The target is the sulfur carrier protein ThiS from Formicincola oecophyllae, and the binder is a nanobody. All structures and binding effects described here come from computation; none is a laboratory measurement.

Target sequence: MPQRAETAPEAGGGHFILNGERYALPLGKAPLSLAQVLEALSVEPYQVATAHNGQFIPQGARKARMVRAGDRVEVIAPMQGG

Starting nanobody: QVQLQQSGGGLVQAGGSLRLSCAASGRTSSIRFVGWFRQAPGKEREFVGGIALRGGLTTYADSVRGRFTISRDDAKATVYLQMNSLKPEDTAVYYCATNLRGFSLSRGSSYDIWGQGTQVTVSS

A model of the two together, with the target as the first chain:
Amino acid sequence: MPQRAETAPEAGGGHFILNGERYALPLGKAPLSLAQVLEALSVEPYQVATAHNGQFIPQGARKARMVRAGDRVEVIAPMQGG
Amino acid sequence: QVQLQQSGGGLVQAGGSLRLSCAASGRTSSIRFVGWFRQAPGKEREFVGGIALRGGLTTYADSVRGRFTISRDDAKATVYLQMNSLKPEDTAVYYCATNLRGFSLSRGSSYDIWGQGTQVTVSS
């Protein structure tokens, strides 16, 4: 596989997986909580279900749930009715 | 109520760099996401990279990861795409987009507002 060591924008903070896509963590700071990830995505907290590394995380637990490099986050919007 | 004006494209030799600009006007405080897409002749439009402005979260297509960087200047309501180590296969019309429905930054069909497009040509 070709060398990937010079990935400039993502090199300092590592990555997490959000709904199957790789996102760079913000550089130089503490890990984001799951609640902060939802804020960054402008997601209404009560309108989604969330999982972190395969574990369902209810709305009230999101502030304490930290997202670190290599973690997987799933954000699932509820199915629309008619 | 938001318009996007693009600039910064052009012709560059392989290995070179360019910076594209996506300047927003109108209700710019409502902008939460910007996606960059590109379309080469005869090919489908593809995702290049995107930013969730509120948290600074970025994601990139694998083909550009490590070579392209998204940044912003909030005072100018402008998002930039810095393209380094350019290759002939990066030749395309580049588009910025905003007003994303949902939160899947790579899904082009979910963006309602698009810039006019900027040609980037990379010569060997």
């Amino acid at each position: 596989m070709p060398q990937r060591a010079e990935t400039a924008p993502e090199a300092g903070g590592g990555h997490f997986i959000l709904n199957g896509e790789r996102y760079a963590l913000p550089l130089g700071k503490a890990p984001l909580s799951l609640a902060q990830v939802l804020e960054a995505l402008s997601v209404e907290p009560y309108q989604v279900a969330t999982a972190h590394n395969g574990q369902f995380i209810p709305q009230g637990a999101r502030k304490a749930r930290m997202v670190r490099a290599g973690d997987r986050v799933e954000v699932i919007a509820p199915m629309q009715g008619g | 109520q938001v318009q996007l004006q693009q600039s910064g494209g052009g012709l560059v030799q392989a290995g070179g760099s360019l910076r594209l600009s996506c300047a927003a006007s109108g209700r710019t405080s409502s902008i939460r996401f910007v996606g960059w897409f590109r379309q080469a002749p005869g090919k489908e439009r593809e995702f290049v990279g995107g930013i969730a402005l509120r948290g600074g979260l970025t994601t990139y297509a694998d083909s550009v990861r490590g070579r392209f960087t998204i940044s912003r200047d909030d005072a100018k309501a402008t998002v930039y795409l810095q393209m380094n180590s350019l290759k002939p296969e990066d030749t395309a019309v580049y588009y910025c987009a905003t007003n994303l429905r949902g939160f899947s930054l790579s899904r082009g069909s979910s963006y309602d507002i698009w810039g006019q497009g900027t040609q980037v040509t990379v010569s060997s």

The site comprises a strand surface that includes Phe16 and Glu21 to Ala24, a helix carrying Glu39, Ala40 and Leu41, the following loop with Ser42 and Val43, and nearby Val75. The nanobody, numbered sequentially rather than by an antibody scheme, engages it mainly through its three binding loops, CDR1 to CDR3. Each step makes replacements in the template, the best design so far, and is compared with it.

## Step 1: Arg32Tyr and Leu57Phe

Judged against the starting template, the Arg32Tyr and Leu57Phe variant's predicted hold on the target is far looser. In the template, CDR1's Arg32 only grazes target Ser42, while CDR2's Leu57 lies against target Phe16, Pro26 and Ala40. A rigid ring may fit there poorly, but the variant has no reliable pose from which to tell.

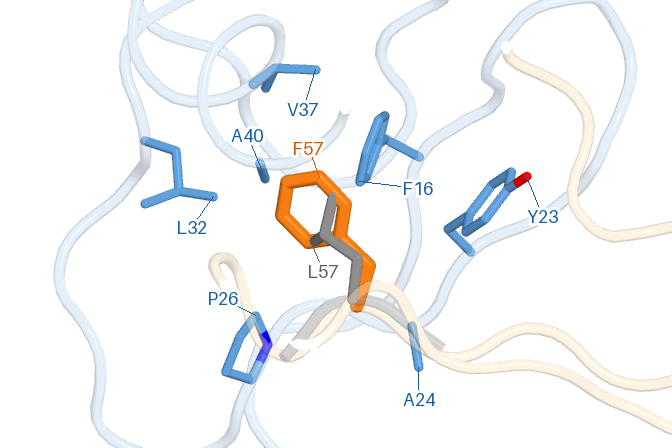
Leu57Phe near target Phe16, Pro26 and Ala40, with the old side chain gray, the new one orange and target residues blue. Throughout, dashed lines are the polar contacts of just the one model drawn; the discussion ignores those that don't recur across predictions.

## Step 2: Gly55Val and Ser104Gly

With Gly55Val and Ser104Gly, the binder is predicted to bind less tightly. In CDR2, Val55 rests on target Ala40, which glycine hardly reached, but binder Leu57 loses that same partner. In CDR3, Gly104 gives up serine's faint contact with target Glu21. Moving a glycine from one loop to the other may also disturb their shapes.

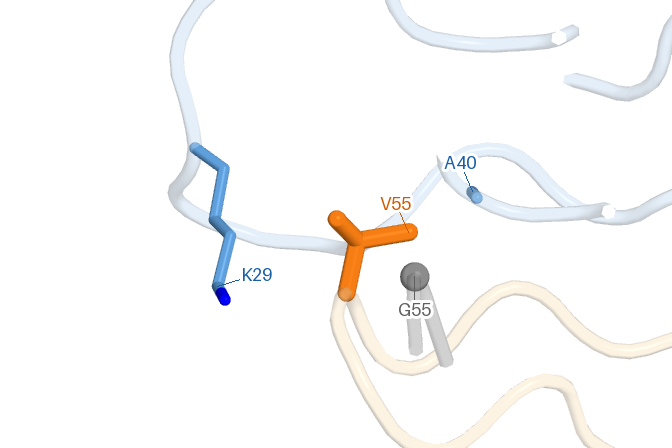
Gly55Val with target Lys29 and Ala40.

## Step 3: Arg54His and Leu105Phe

When it comes to Arg54His and Leu105Phe, predicted binding gets much worse. Arg54 of CDR2 lies along target Glu39, and Leu105 of CDR3 brushes target Glu21 and Tyr23. Both flexible side chains become rings, but no dependable complex emerges to show which is responsible. The starting design remains the template.

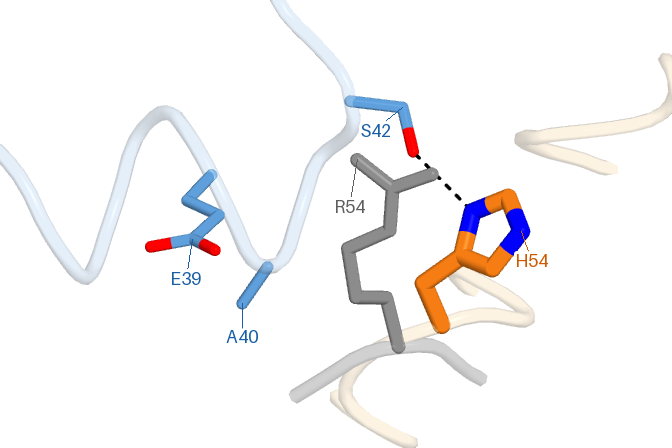
Arg54His with target Glu39, Ala40 and Ser42.

## Step 4: Phe33Ile and Arg54Ile

Against the template, the Phe33Ile and Arg54Ile variant has a firmer predicted hold. In CDR1, Ile33 keeps phenylalanine's contact with target Leu41 but not Ser42, while Ile54 sits on target Ala40 instead of Glu39. The pose shifts: binder Arg32 hydrogen-bonds to the Glu39 backbone, Ala52 meets Ala40, and Leu57 trades Pro26 and Ala40 for target Leu32. Compact nonpolar side chains plausibly suit this nonpolar end of the helix. Both replacements enter the template.

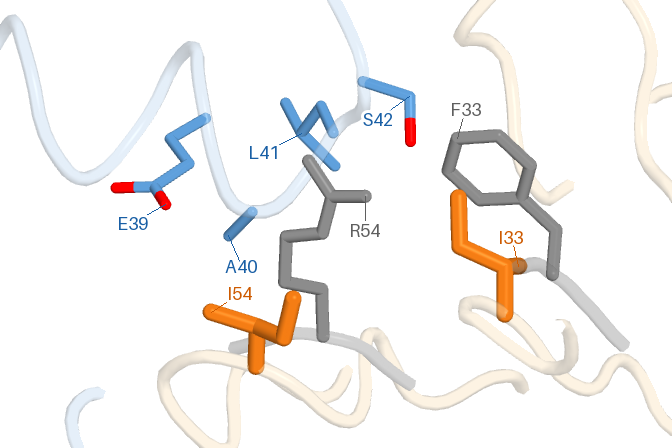
Phe33Ile and Arg54Ile with target Glu39, Ala40, Leu41 and Ser42.

## Step 5: Ala52Leu and Phe103Leu

With Ala52Leu and Phe103Leu, the binder is expected to bind more tightly. Where CDR2's Ala52 reached only target Ala40, leucine also reaches Tyr23 and Leu41, apparently filling space between strand and helix. In CDR3, Leu103 preserves phenylalanine's contacts with target Val43 and Val75. Binder Ile54 adds target Glu39 and Leu57 adds Leu25, though Arg32 loses a hydrogen bond to Ser42. The credit cannot be divided, and both leucines are carried forward.

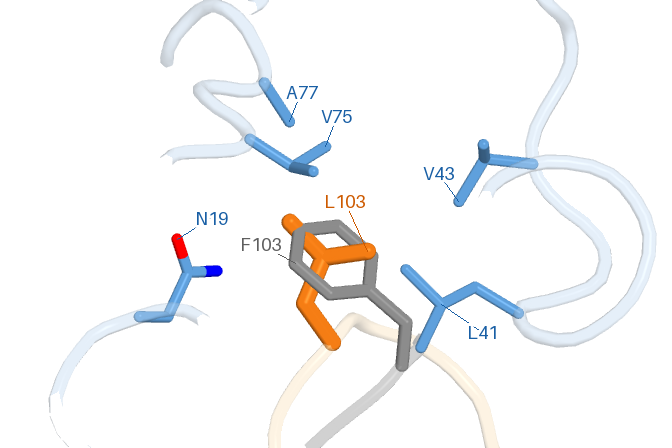
Phe103Leu with target Leu41, Val43 and Val75.

## Step 6: Gly56Ser and Ser104Leu

As for Gly56Ser and Ser104Leu, computed binding gets much worse. CDR2's Ser56 leans on target Pro26, which glycine only skimmed, and Leu104 meets target Leu41, where serine had no lasting partner. In a shifted pose, binder Arg107 of CDR3 forms a salt bridge with target Glu21, but Ile33 leaves Leu41 and Leu103 leaves Val75. The new contacts seem to displace more valuable ones.

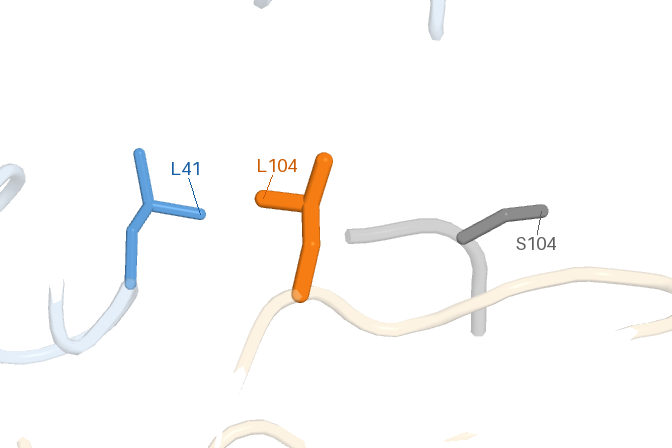
Ser104Leu with target Leu41, the old binder laid onto the new pose.

## Step 7: Ile54Phe and Thr58Trp

Compared with the template, the Ile54Phe and Thr58Trp variant's modelled hold is far looser. Isoleucine's packing on target Glu39 and Ala40 dwindles to a light touch on Ala40. Trp58 in CDR2 retains threonine's backbone-to-backbone hydrogen bond with target Ala24. The pose moves, perhaps to accommodate the rings, and a new contact between binder Leu105 and target Tyr23 does not compensate.

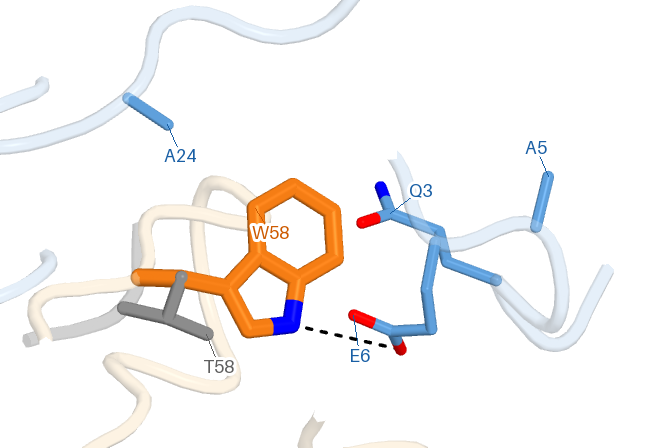
Thr58Trp with target Gln3, Ala5, Glu6 and Ala24.

## Step 8: Ile54Val and Leu103Val

With Ile54Val and Leu103Val, the binder appears in the model to bind less tightly. Val54 keeps target Ala40 but loses Glu39, and Val103 only grazes target Val43, Val75 and their neighbors, where leucine packed. Binder Arg32 regains its hydrogen bond to Ser42. Both side chains stay nonpolar but lose a carbon, suggesting that reach matters as well as chemistry.

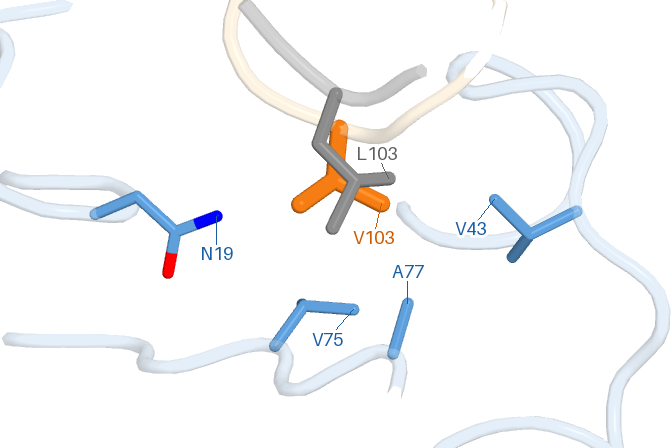
Leu103Val with target Asn19, Val43, Val75 and Ala77.

## Step 9: Val34Met and Ser104Leu

Turning to Val34Met and Ser104Leu, predicted binding gets much worse. Position 34 in CDR1 has no persistent target contact before or after. As in step 6, Leu104 settles on target Leu41, the pose shifts, and binder Ile33 and Leu103 lose Leu41 and Val75. The repetition suggests that, in this template, Leu104 competes with Ile33 for the same surface.

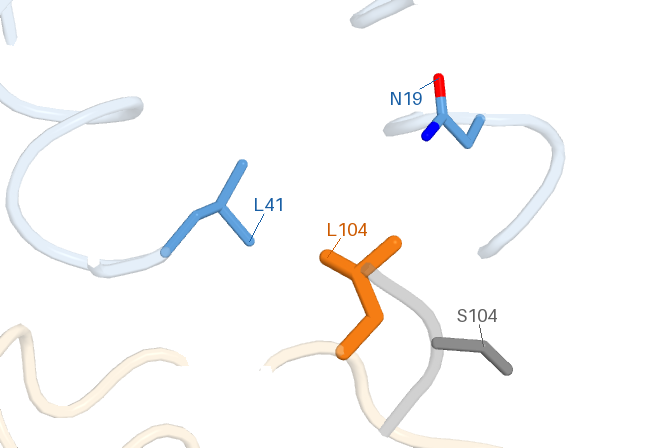
Ser104Leu with target Asn19 and Leu41.

## Step 10: Arg32Tyr, Ile33Gln and Thr58Arg

Relative to the template, the Arg32Tyr, Ile33Gln and Thr58Arg variant's predicted hold is far looser. Tyr32 rests on target Ser42, which arginine brushed. Gln33 exchanges packing on target Leu41 for hydrogen bonds to its backbone and to Ser42. Arg58 keeps the backbone bond to Ala24, while binder Leu57 slips from Leu25 to Pro26. Hydrogen bonds that water could equally supply may be poor compensation for lost nonpolar contact.

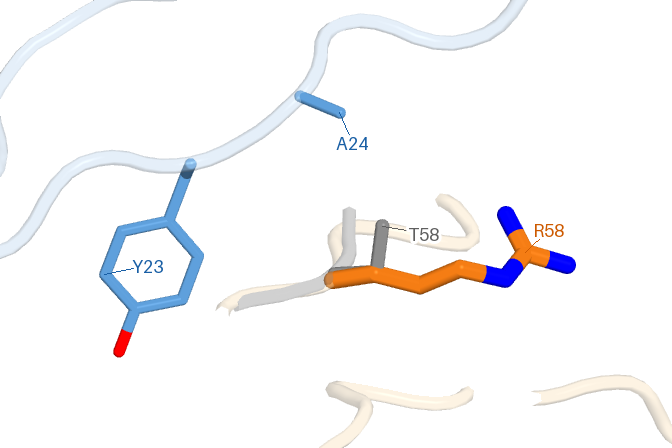
Thr58Arg with target Tyr23 and Ala24.

## Step 11: Leu52Phe and Gly56Asp

With Leu52Phe and Gly56Asp, the binder is predicted to bind much less tightly. Phe52 touches target Tyr23, Ala40 and Leu41 just as leucine did, and Asp56 gains a salt bridge to target Lys29, which glycine could not make. Binder Leu103, however, loses Val75 and picks up Leu41. The larger ring may alter how the binder sits, at a cost the charge pair does not repay.

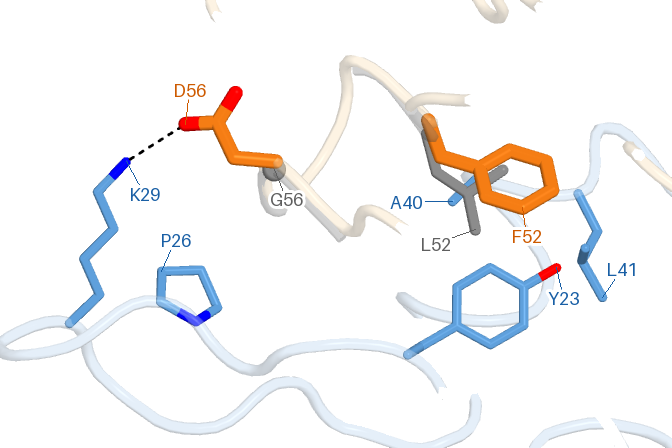
Leu52Phe and Gly56Asp with target Tyr23, Lys29, Ala40 and Leu41.

## Step 12: Leu57Phe and Leu103Lys

For Leu57Phe and Leu103Lys, expected binding gets much worse. In the template, Leu57 fits against target Phe16, Leu25 and Leu32, and Leu103 against Val43 and Val75. A ring could crowd the first patch and a charge would be costly to bury in the second, but the variant's placement is too uncertain to confirm either.

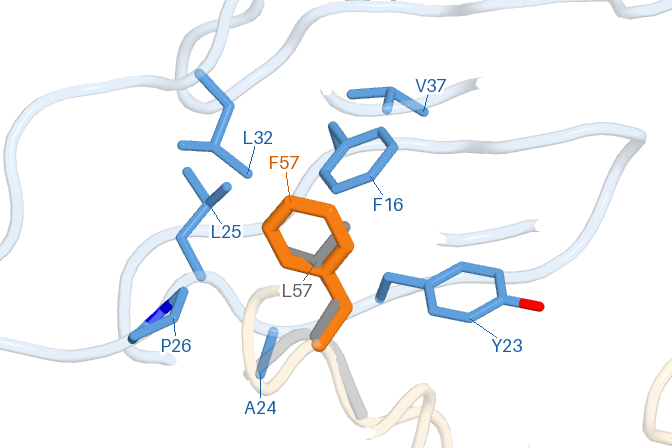
Leu57Phe with target Phe16, Leu25 and Leu32.

## Step 13: Ile54Asn and Leu105Trp

Judged against the template, the Ile54Asn and Leu105Trp variant's computed hold is far looser. A polar amide replaces the isoleucine covering target Glu39 and Ala40, and a bulky ring replaces the leucine skimming target Tyr23. Either could be unfavorable; without a trustworthy pose, the cause stays open.

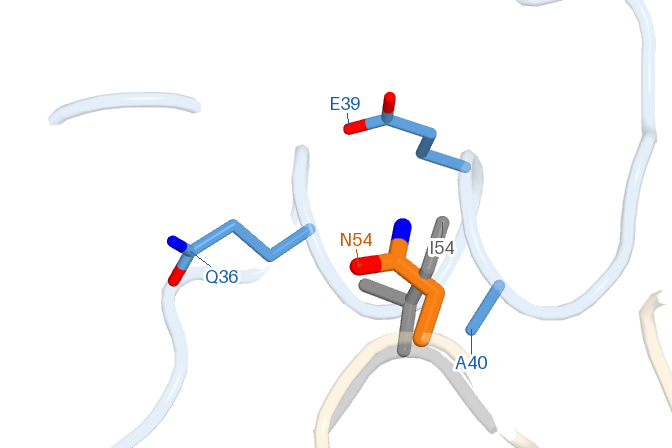
Ile54Asn with target Gln36, Glu39 and Ala40.

## Step 14: Arg32Gly, Leu52Tyr and Leu103Trp

With Arg32Gly, Leu52Tyr and Leu103Trp, the binder is expected to bind much less tightly. Glycine removes a side chain that lightly touched the end of the target helix. Large rings replace the leucines facing target Tyr23, Ala40 and Leu41 and target Val43 and Val75. Crowding is plausible, though no convincing arrangement is found to show it.

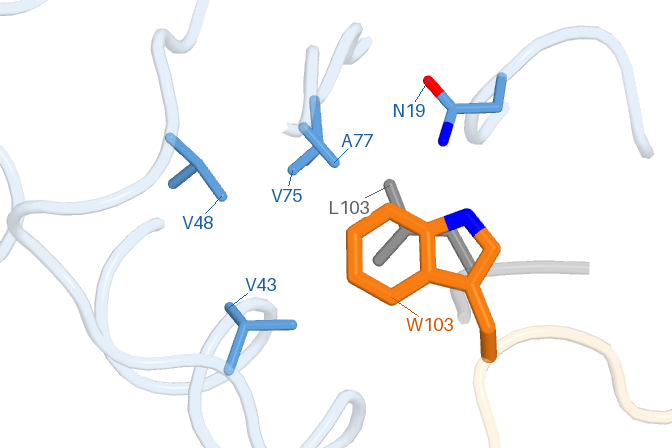
Leu103Trp with target Val43, Val48, Val75 and Ala77.

## Step 15: Thr58Ile and Leu103Phe

When it comes to Thr58Ile and Leu103Phe, predicted binding gets much worse. Ile58 maintains the backbone bond to target Ala24, and the restored Phe103 adds target Val48 and Ala77 to leucine's Val43 and Val75. Binder Leu57 loses Leu25, but the contacts do not explain so large a decline.

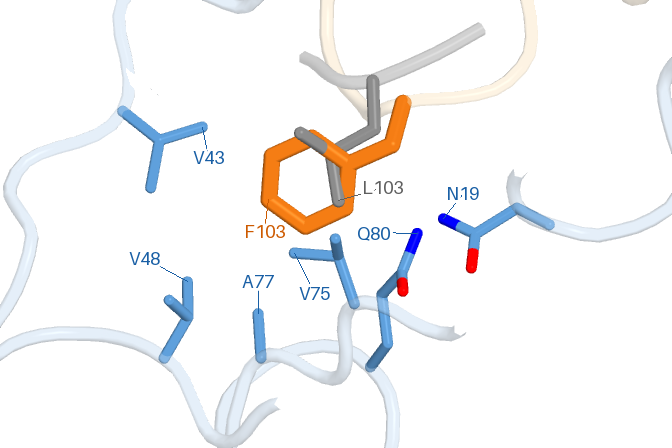
Leu103Phe with target Val43, Val48, Val75 and Ala77.

## Step 16: Arg32His and Leu52Phe

Set against the template, the Arg32His and Leu52Phe variant's predicted hold is far looser. His32 lies on target Ser42, which arginine hardly touched, and Phe52 again keeps leucine's partners. Binder Ile33 loses target Leu41 and, as in step 11, Leu103 loses Val75. This recurrence suggests that a ring at 52 keeps its own contacts at the expense of others.

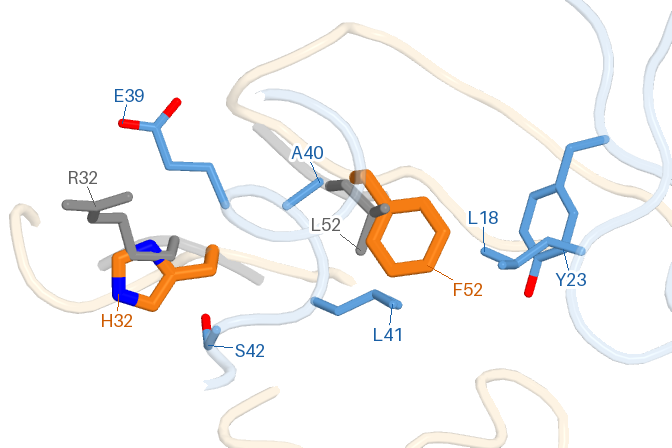
Leu52Phe and Arg32His with target Tyr23, Ala40, Leu41 and Ser42.

## Step 17: Thr58Arg and Thr59Gly

With Thr58Arg and Thr59Gly, the binder appears in the model to bind much less tightly. Arg58 keeps the Ala24 backbone bond and reaches target Glu10, but Gly59 in CDR2 forfeits threonine's hydrogen bond to the target Arg22 backbone and its packing on Tyr23. The pose shifts: binder Leu57 and Leu105 gain contacts on the strand, while Ile33 and Ile54 lose Leu41 and Ala40. Thr59 may therefore help position the whole binder.

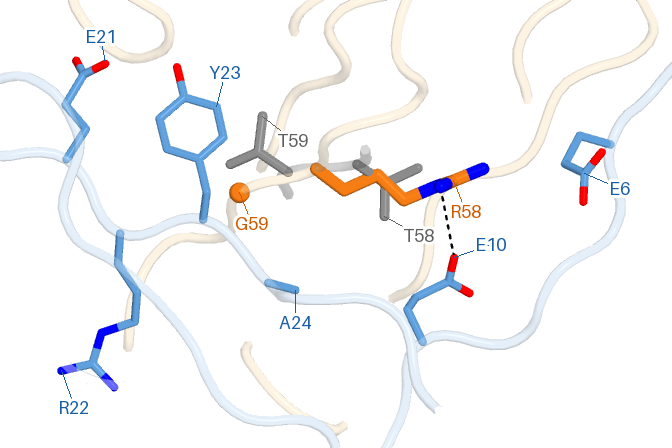
Thr58Arg and Thr59Gly with target Glu10, Arg22, Tyr23 and Ala24.

## Step 18: Gly56Ser, Ser104Leu and Arg107Ala

As for Gly56Ser, Ser104Leu and Arg107Ala, predicted binding gets better. Ser56, like glycine, only skims target Ala24 and Pro26, and neither Arg107 in the template nor Ala107 has a steady target contact. Leu104 now packs on target Asn19 and Glu21, where serine had no partner. Binder Leu105 and Ser106 gain backbone hydrogen bonds to Glu21, and Leu105 packs on Tyr23, although Leu57 loses Leu25.

This variant differs from that of step 6 only by Arg107Ala, so that replacement accounts for the reversal in this background. Removing the arginine and its salt bridge to Glu21 plausibly lets CDR3 lie along the strand, keeping Leu104 away from Leu41. All three replacements are kept.

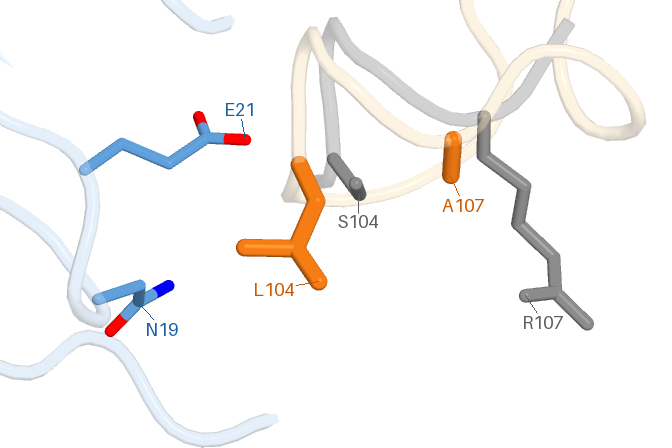
Ser104Leu and Arg107Ala with target Asn19 and Glu21.

## The final design

The step 18 variant is the best overall, carrying Phe33Ile, Ala52Leu, Arg54Ile, Gly56Ser, Phe103Leu, Ser104Leu and Arg107Ala. Its interface is modelled with confidence, and its predicted binding is far better than that of the starting nanobody.

Final sequence: QVQLQQSGGGLVQAGGSLRLSCAASGRTSSIRIVGWFRQAPGKEREFVGGILLIGSLTTYADSVRGRFTISRDDAKATVYLQMNSLKPEDTAVYYCATNLRGLLLSAGSSYDIWGQGTQVTVSS

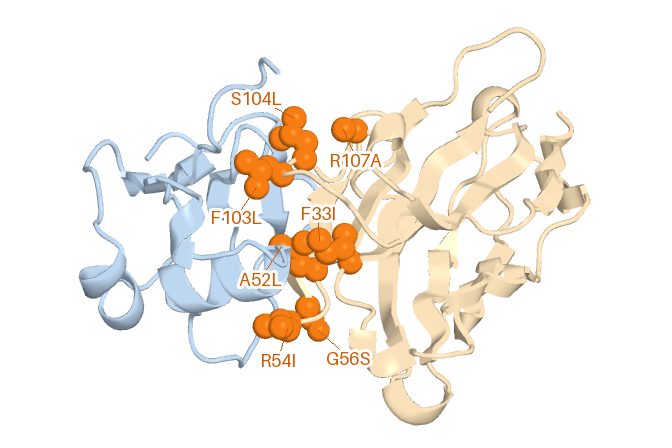
The final complex, with the target pale blue, the binder pale orange and side chains that differ from the start as orange spheres.

## What the target asks of a binder

The predictions favor medium-sized aliphatic side chains over the target's nonpolar surface: binder Ile33 on Leu41, Leu52 between Tyr23 and the helix, Ile54 on Glu39 and Ala40, Leu57 on Phe16 and Leu32, and Leu103 on Val75. Along the target strand they favor hydrogen bonds, from binder Thr58 to Ala24, Thr59 to Arg22, and Leu105 and Ser106 to Glu21. Binder Arg32 adds one to the Glu39 backbone. Leucine at 104 is favored when accompanied by alanine at 107.

The predictions disfavor variants that introduce rings at 32, 52, 54, 57, 58, 103 or 105, shorten 54 and 103, put polar side chains in place of the aliphatic ones, or replace Thr58 or Thr59. These changes always come with others, so individual blame is uncertain. Above all, they disfavor gaining a contact, even a salt bridge, at the price of the packing on target Leu41 and Val75.